# Antibody mutations at the surface of a bacterial CSD domain-containing protein

Target, a bacterial CSD domain-containing protein: MPTGPVAAAPLGACEGTVATFDDPRGLGTVITATGITYPFHCANIADGSRSIEVGAGVRWQVVPGRLGRWEASDIRSSERNPQR

Starting antibody Fv: VH: QVQLVQSGAEVKKPGASVKVSCKASGYNITNSGINWMRQAPGQGLEWMGWIALKINLITYADKFQGRVTFTLDTSISTAYMELSRLRSDDTAVYYCARQDLFAGGAFFDYWGQGTLVTVSS VL: DVVMTQSPLSLPVTLGQPASISCRSSQSLELYFGNYLLHWYLQKPGQSPQLLIYLGSFRDSGVPDRFSGSGSGTDFTLKISRVEAEDVGVYYCMQGIQLPKTFGQGTKLEIK

This is the structural model for those sequences.
Amino acid sequence: MPTGPVAAAPLGACEGTVATFDDPRGLGTVITATGITYPFHCANIADGSRSIEVGAGVRWQVVPGRLGRWEASDIRSSERNPQR
Amino acid sequence: QVQLVQSGAEVKKPGASVKVSCKASGYNITNSGINWMRQAPGQGLEWMGWIALKINLITYADKFQGRVTFTLDTSISTAYMELSRLRSDDTAVYYCARQDLFAGGAFFDYWGQGTLVTVSS
Amino acid sequence: DVVMTQSPLSLPVTLGQPASISCRSSQSLELYFGNYLLHWYLQKPGQSPQLLIYLGSFRDSGVPDRFSGSGSGTDFTLKISRVEAEDVGVYYCMQGIQLPKTFGQGTKLEIK
Repeated sequence: MPTGPVAAAPLGACEGTVATFDDPRGLGTVITATGITYPFHCANIADGSRSIEVGAGVRWQVVPGRLGRWEASDIRSSERNPQR
Repeated sequence: QVQLVQSGAEVKKPGASVKVSCKASGYNITNSGINWMRQAPGQGLEWMGWIALKINLITYADKFQGRVTFTLDTSISTAYMELSRLRSDDTAVYYCARQDLFAGGAFFDYWGQGTLVTVSS
Repeated sequence: DVVMTQSPLSLPVTLGQPASISCRSSQSLELYFGNYLLHWYLQKPGQSPQLLIYLGSFRDSGVPDRFSGSGSGTDFTLKISRVEAEDVGVYYCMQGIQLPKTFGQGTKLEIK
């Protein structure tokens, strides 16, 4: 039962980069600019492709995962078409 | 066995540059971030920044912005730190350290042995 | 920047006695409930730093169980239940929640 001011986990939008992706297993991690990683399953890639490039800029939602672990969900590209 | 081996000690004059190497063995260097720290004689540790090329991240601490460059040569599993416009207060032991991109804790599990850089007239 | 303050800065200890090192941060280091981005390193004389404790309380592989880490929020403690001669060196806490990553000033542990 938390009391007083405690920096809570960021349950919400985060931004960063795909750090790892094991294509055969459909498992990966995303990482913030501060070096904090979140695991994800490819089912949580928002466009339904189930595939994503390591190094891609992304945004995600931090959600509770199995066994109380924090995971990335609703993973979306943060890239725009920069040539336009 | 993971190991980080750094280049040997250097003596430089003020205004020069130094390039310190950090060779990784026992793992694929692209699976980690390489952090750089320094320690002036008899002083504590100071973070200089990090590089994780696989994820397109290079960050320099503000104090060193504009004077430090991190690079990675994956063909020889070697990270480099180059510090320019050296001053006497840049005299320190410089360390590289590994941050595992899978573990997620932002801690340094393996360190190089350190490279003494002495800046004197 | 997150300021990390260690105490004491000098810690003389009799062999076989316990030791305790405090680390206080200027901001909370809690990332997620129960997950603290606070790490401890030991720099033995003439050596580079080595990881002891990560995420507040987890011992790195090969670290003896006489070392333990505890704390929450802004207040963290490293304890050594029985100091041995090999424990001599400078202990640093480090925060990983913000850039730049920052270290405490160090606590020099010596056998008296």

The site lay mostly on the target's strands and adjoining loops. At the start, the heavy chain covered target T17, A19, T20, I31, G35 and V54, while the light chain met target T34, I36, Y38, V62 and W70. Numbering runs sequentially along each chain, without an antibody scheme.

All structures and binding outcomes here were computed, and none was measured in an experiment. Each design was built on, and compared with, the best one so far, called the reference.

## The light-chain loops and target I36

The first design carried light-chain I97N, at a CDR-L3 isoleucine that only grazed target T34 and I36. Predicted affinity was essentially unchanged, and the starting Fv remained the reference. The asparagine could not be placed reliably, but a marginal contact probably left little to lose.

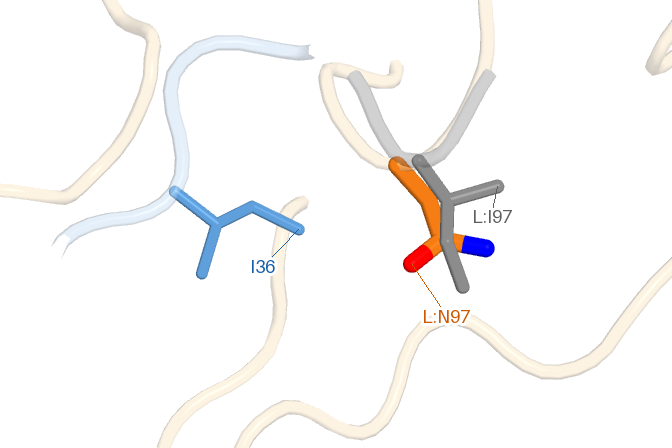
Light-chain I97N beside target I36, with the old side chain in gray, the new one in orange and the target in blue. Throughout, dashed lines are the polar contacts of just the one model drawn; the text follows the consensus of the predictions, so the two can differ.

Light-chain L31F, I97T and L99M came together. The leucine at 31 had rested on target I36, the one at 99 on target T34, and the isoleucine had brushed both. Predicted affinity fell, and the set was dropped. The modelled pose was too uncertain to show which mutation was responsible.

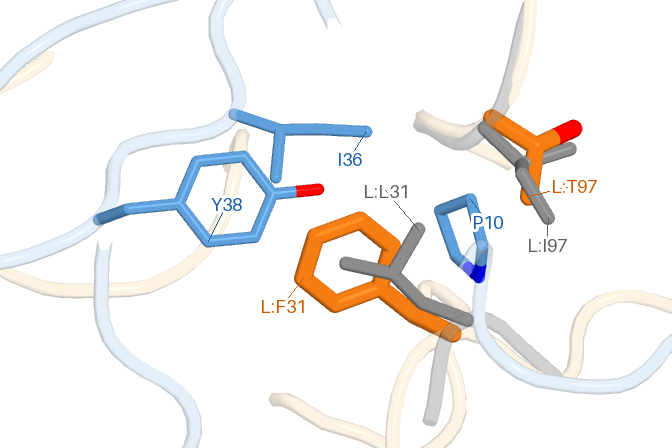
Light-chain L31F and I97T, laid onto the earlier design's pose, with target P10, I36 and Y38.

Light-chain E30N removed a negative charge from a CDR-L1 position with no lasting target contact. It was predicted to be tolerated, without displacing the reference. The asparagine lay against target V6, a peripheral contact that apparently added little.

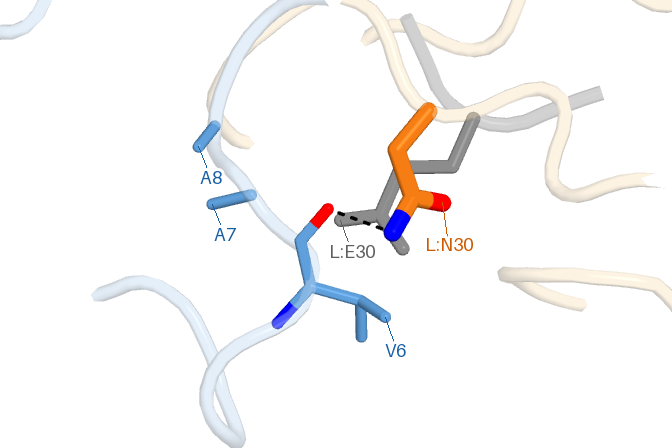
Light-chain E30N with target V6, A7 and A8.

## The heavy-chain loops and the target's strands

Heavy-chain I55V and L101E altered a CDR-H2 isoleucine seated on target T17, A19 and I31, and a CDR-H3 leucine that skimmed target T29, I31 and T37. Predicted affinity held level, and neither was kept. No dependable pose showed how the smaller valine or the new charge was accommodated.

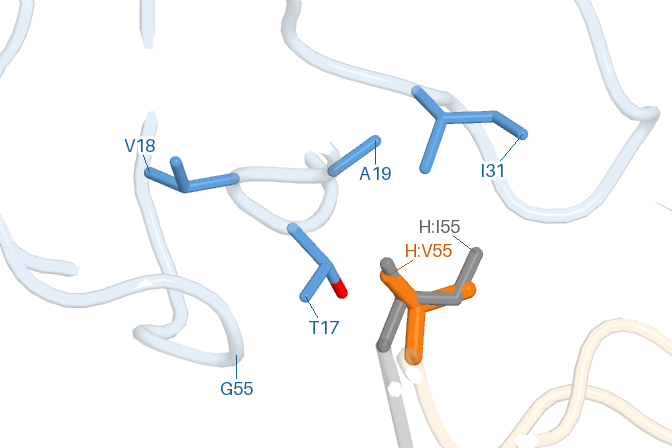
Heavy-chain I55V with target T17, A19 and I31.

Heavy-chain F102L was combined with light-chain Y32I and F33L, exchanging aromatic side chains for aliphatic ones. Heavy-chain F102 had contacted target T20, light-chain Y32 had leaned on target Y38, V62 and W70, and light-chain F33 had just reached target W70. The result was a predicted loss, so the reference stood. Reduced ring packing was a plausible cause, although the new side chains could not be located with confidence.

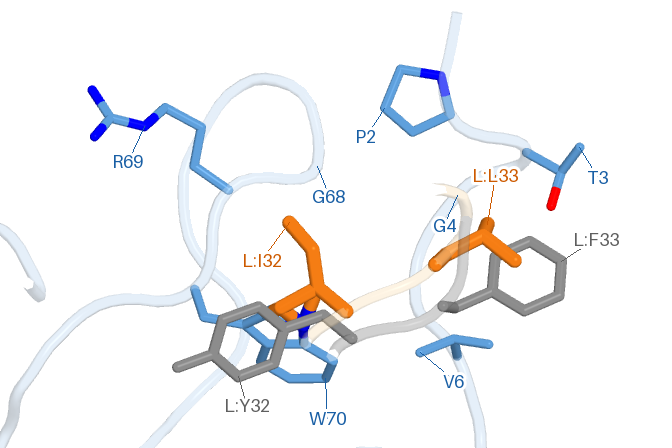
Light-chain Y32I and F33L with target V6, G68, R69 and W70.

Another design joined heavy-chain I55T and Q99Y with light-chain F33V. The isoleucine had covered target T17, A19 and I31, the glutamine had hydrogen-bonded to the backbone of target G35, and the phenylalanine had grazed target W70. Predicted affinity decreased, and all three were discarded. The pose was unreliable, leaving loss of the glutamine's bond as only one possible explanation.

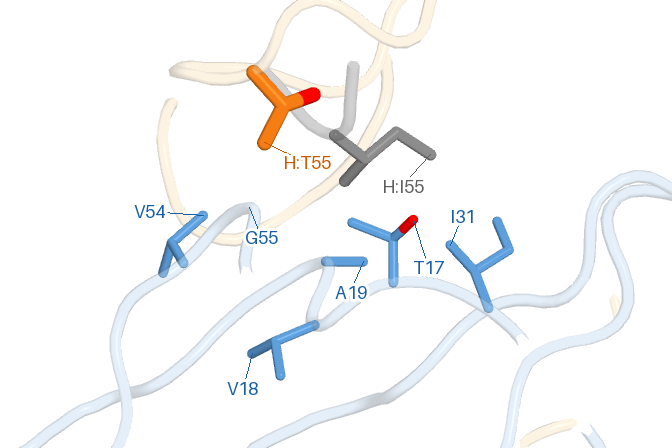
Heavy-chain I55T with target T17, A19, I31 and V54.

Heavy-chain I55S, on its own, put a small polar residue where isoleucine had pressed on target T17, A19 and I31. Predicted affinity rose, and this design became the reference. The serine touched those residues and target V18 only lightly, but packing appeared elsewhere: heavy-chain L57 on target I31, heavy-chain L101 on target A19, and heavy-chain F102 on target D22. Less bulk probably let the neighboring loops settle closer. The earlier valine and threonine had retained isoleucine's branching near the backbone, though their accompanying mutations prevented a clean comparison.

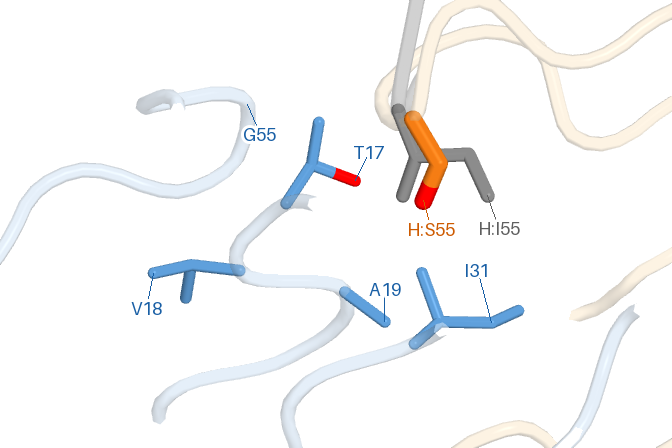
Heavy-chain I55S with target T17, V18, A19 and I31.

Heavy-chain F102W enlarged the CDR-H3 ring that now lay over target T20, F21 and D22. It was predicted to be advantageous and was carried forward. Tryptophan kept those contacts and extended to target L27 and G28, while its backbone hydrogen-bonded to target R69. The broader ring seemed to cover strand surface that phenylalanine could not reach, consistent with the predicted loss in the design that had leucine here.

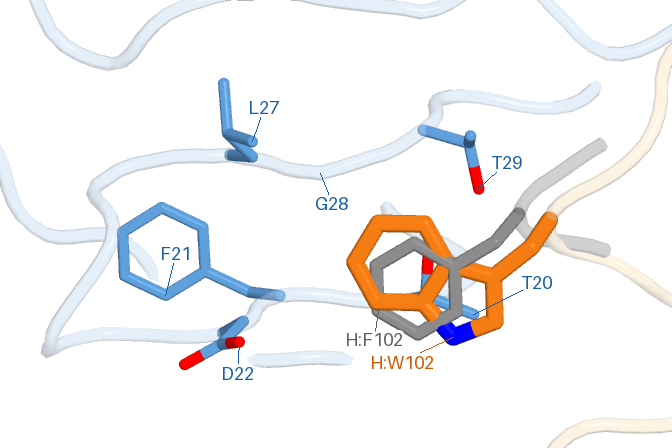
Heavy-chain F102W with target T20, F21, D22, L27 and G28.

Heavy-chain G104Q was paired with light-chain F58N. The glycine had hydrogen-bonded through its backbone to target T37, whereas the CDR-L2 phenylalanine had no persistent target contact. A predicted gain brought both into the reference. The glutamine bonded to the backbone of target T37 and W70, and the asparagine stayed out of the interface. A long amide side chain reaching exposed backbone was the likelier explanation, but neither mutation was tested alone.

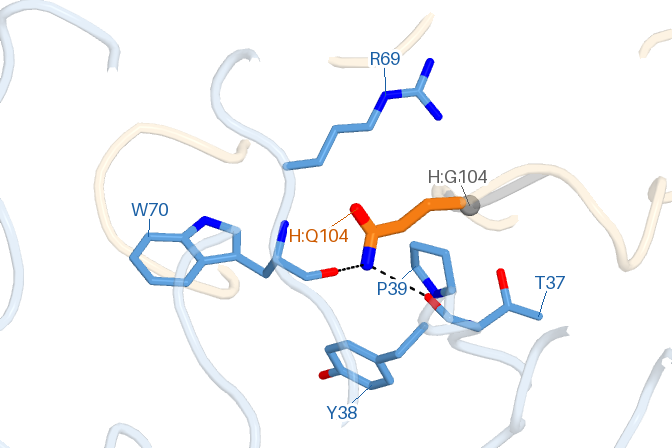
Heavy-chain G104Q with target T37, Y38, P39 and W70.

## The turn at target T34 and G35

Heavy-chain W50S and light-chain L99H replaced a tryptophan lying against target I31 and G35 and a leucine resting on target T34. Predicted affinity fell sharply, and the pair was rejected. The serine made no stable contact, while the histidine stayed on target T34 and bonded to its backbone. Heavy-chain W102 and Q104 also gained packing on target T29 and W70, respectively. These additions probably could not repay the loss of a large ring over glycine's exposed backbone, although the histidine might have shared the blame.

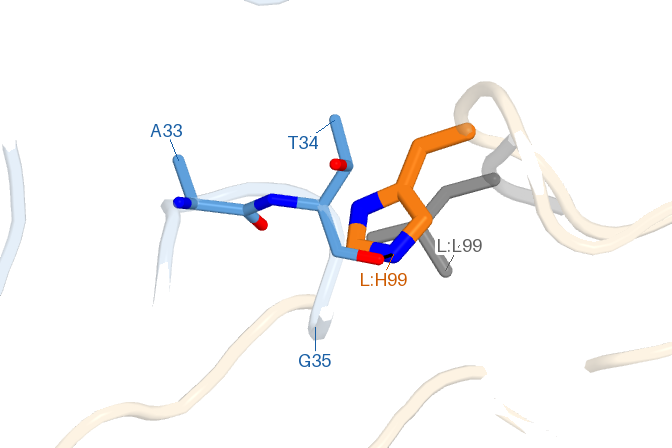
Light-chain L99H with target A33, T34 and G35.

## CDR-L1 and target W70

Light-chain Y32N shortened a tyrosine that spanned target L11, Y38, V62 and W70. Predicted affinity hardly moved, and the reference was retained. The asparagine kept only target W70, and light-chain N35 lost its packing on that residue. The contacts did not explain why so much could be given up without cost.

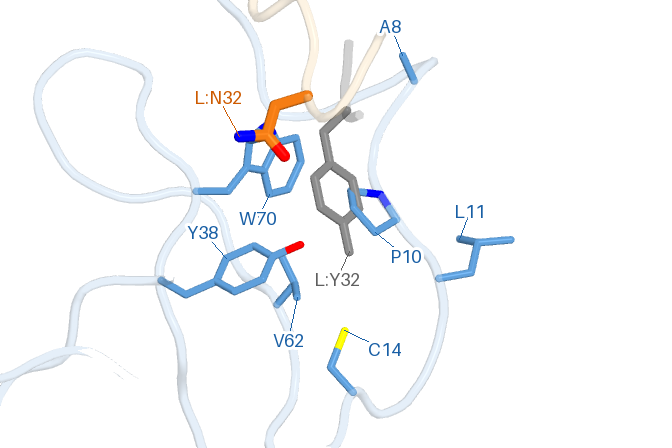
Light-chain Y32N with target L11, Y38, V62 and W70.

Heavy-chain Q99Y and light-chain N35W exchanged amides for aromatic rings. The glutamine had bonded to the backbone of target G35, and the asparagine had sat against target W70. The pair was predicted to be damaging and was set aside. Each ring packed against the same partner as before, but the hydrogen bond was gone. Both designs containing heavy-chain Q99Y had now lost predicted affinity, suggesting that the bond mattered, though neither isolated it.

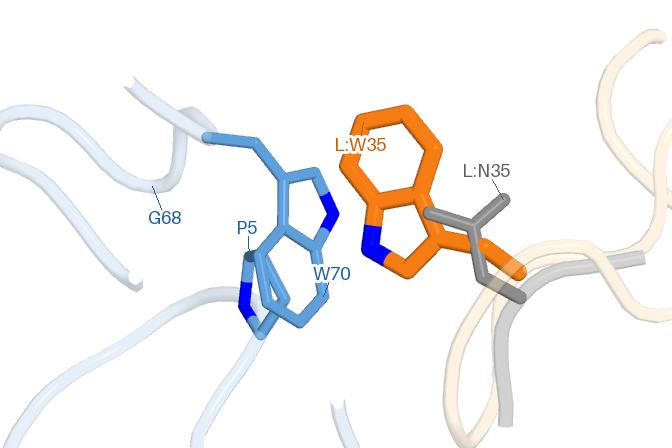
Light-chain N35W, with the old binder laid onto the new pose, beside target P5, G68 and W70.

Light-chain F33P placed proline where phenylalanine had made only glancing contact with target W70. The prediction showed neither gain nor loss, so the reference stayed. Proline packed against target W70 as light-chain N35 ceased to, perhaps an even trade.

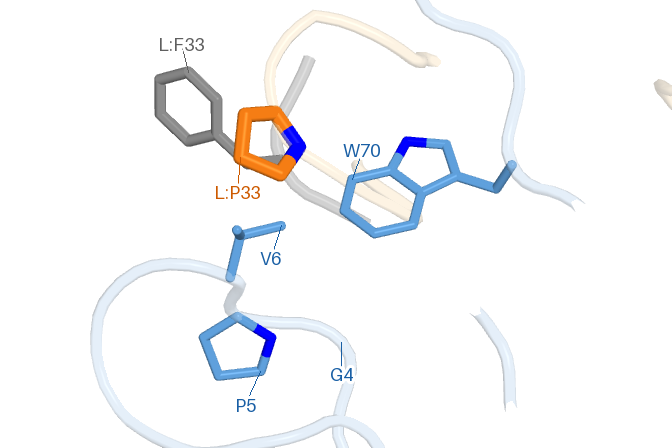
Light-chain F33P with target P5, V6 and W70.

Light-chain Y32N and F33P were then combined with light-chain G96A. In the reference, the tyrosine covered target L11, Y38, V62 and W70, the phenylalanine brushed target W70, and the CDR-L3 glycine just reached target I36. Predicted affinity increased, and all three entered the reference. The asparagine lay on target W70, while the proline packed against target L11 and W70 and formed a backbone hydrogen bond to the latter. The alanine remained marginal, and light-chain N35 again loosened from target W70. The two CDR-L1 mutations, each neutral alone, may have reshaped the loop together, but an indirect contribution from the alanine could not be excluded.

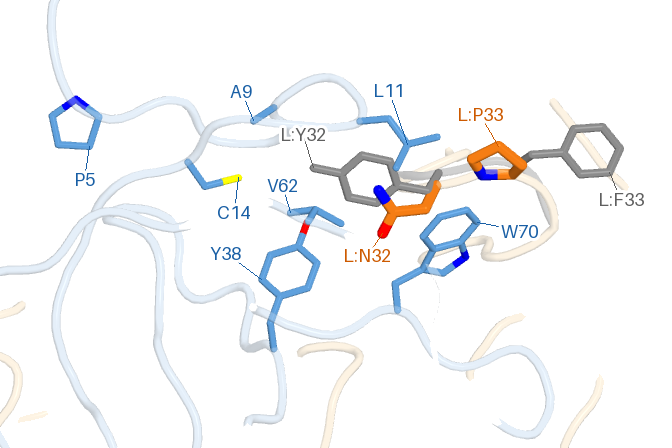
Light-chain Y32N and F33P with target L11, Y38, V62 and W70.

## Around target I31, T34 and W70

Heavy-chain L57R and A103L were made with light-chain N35L. The original leucine had contacted target I31 and A33, the alanine's backbone had bonded to target T37, and the asparagine now only skirted target W70. The set was predicted to be tolerated but was not adopted. Arginine stayed on target A33 and bonded to the backbone of target I31, heavy-chain L103 preserved the backbone bond, and light-chain L35 packed against target W70. Elsewhere, heavy-chain K54 formed a backbone-to-backbone bond with target G55, heavy-chain S55 settled on target A19, and light-chain N32 bonded to target Y38. These added contacts brought no net predicted gain, possibly because opposing effects cancelled.

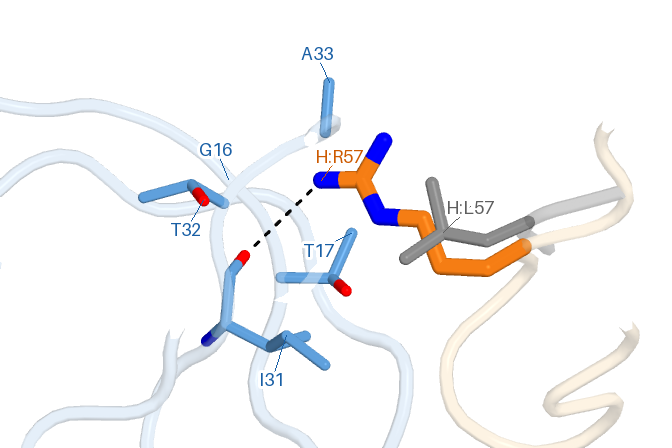
Heavy-chain L57R with target T17, I31, T32 and A33.

Heavy-chain L57R was also tried alone, again replacing the leucine on target I31 and A33. Predicted affinity decreased, so leucine remained. The arginine again touched target A33 and bonded to the backbone of target I31, and the bond between heavy-chain K54 and target G55 reappeared. Nonpolar packing on target I31 was probably worth more than these bonds, especially given the cost of partly burying a charge. By inference, one or both companion mutations had offset the arginine in the previous design.

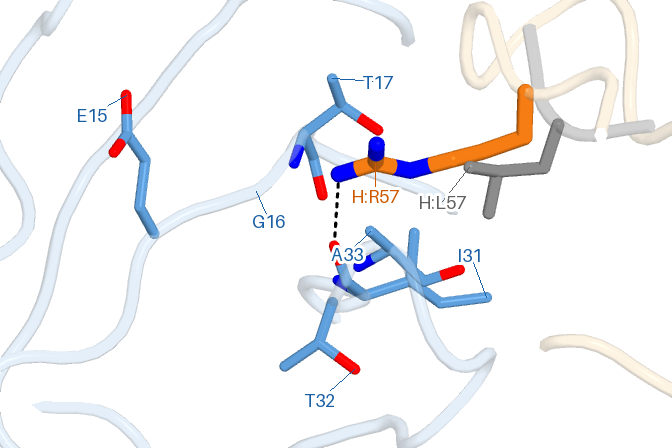
Heavy-chain L57R with target E15, T17, I31 and A33.

Light-chain N35L was paired with light-chain K101R. The asparagine had lightly touched target W70, and the CDR-L3 lysine had no consistent partner on the target. Predicted affinity rose, making this the reference. Leucine packed against target W70, and arginine hydrogen-bonded to the backbone of target T34. Light-chain N32 gained a bond to target Y38, while heavy-chain W50 lost its packing on target I31. Leucine plausibly suited the tryptophan's nonpolar face, and arginine offered more hydrogen-bond donors than lysine, but their contributions were not separated.

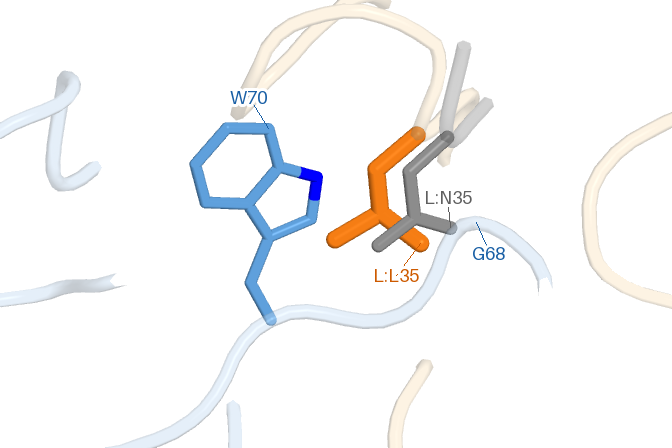
Light-chain N35L with target G68 and W70.

## The whole interface

That last design was the best overall, with a large predicted gain over the start and a confidently modelled interface. It carried heavy-chain I55S, F102W and G104Q, and light-chain Y32N, F33P, N35L, F58N, G96A and K101R.

Final Fv: VH: QVQLVQSGAEVKKPGASVKVSCKASGYNITNSGINWMRQAPGQGLEWMGWIALKSNLITYADKFQGRVTFTLDTSISTAYMELSRLRSDDTAVYYCARQDLWAQGAFFDYWGQGTLVTVSS VL: DVVMTQSPLSLPVTLGQPASISCRSSQSLELNPGLYLLHWYLQKPGQSPQLLIYLGSNRDSGVPDRFSGSGSGTDFTLKISRVEAEDVGVYYCMQAIQLPRTFGQGTKLEIK

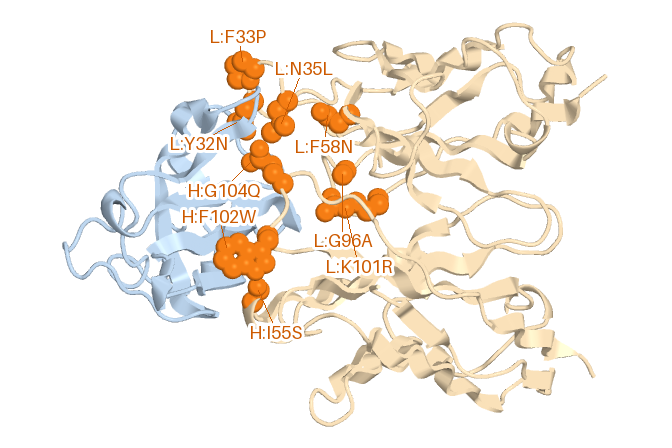
The final complex, with the target in pale blue, the binder in pale orange and the side chains that differ from the start as orange spheres.

Along the target's strands, the predictions favored a small serine at heavy-chain 55, a nonpolar leucine at heavy-chain 57 against target I31, and a broad tryptophan at heavy-chain 102 over target T20, F21, D22, L27 and G28. These were the firmest preferences, each supported by a single mutation.

Combined mutations pointed to a large aromatic at heavy-chain 50 over target G35, and to long polar side chains that reached the target's backbone: heavy-chain Q99 to target G35, heavy-chain Q104 to target T37 and W70, and light-chain R101 to target T34. Around target W70, the predictions favored light-chain N32, P33 and L35 as a group. Light-chain leucines 31 and 37 remained on target I36, and light-chain L99 on target T34.

The predictions argued against arginine at heavy-chain 57 and, less certainly, against shrinking heavy-chain W50, putting tyrosine at heavy-chain 99, or removing the ring at heavy-chain 102. They favored new hydrogen bonds mainly when the nonpolar packing at heavy-chain 50, 57 and 102 was largely preserved.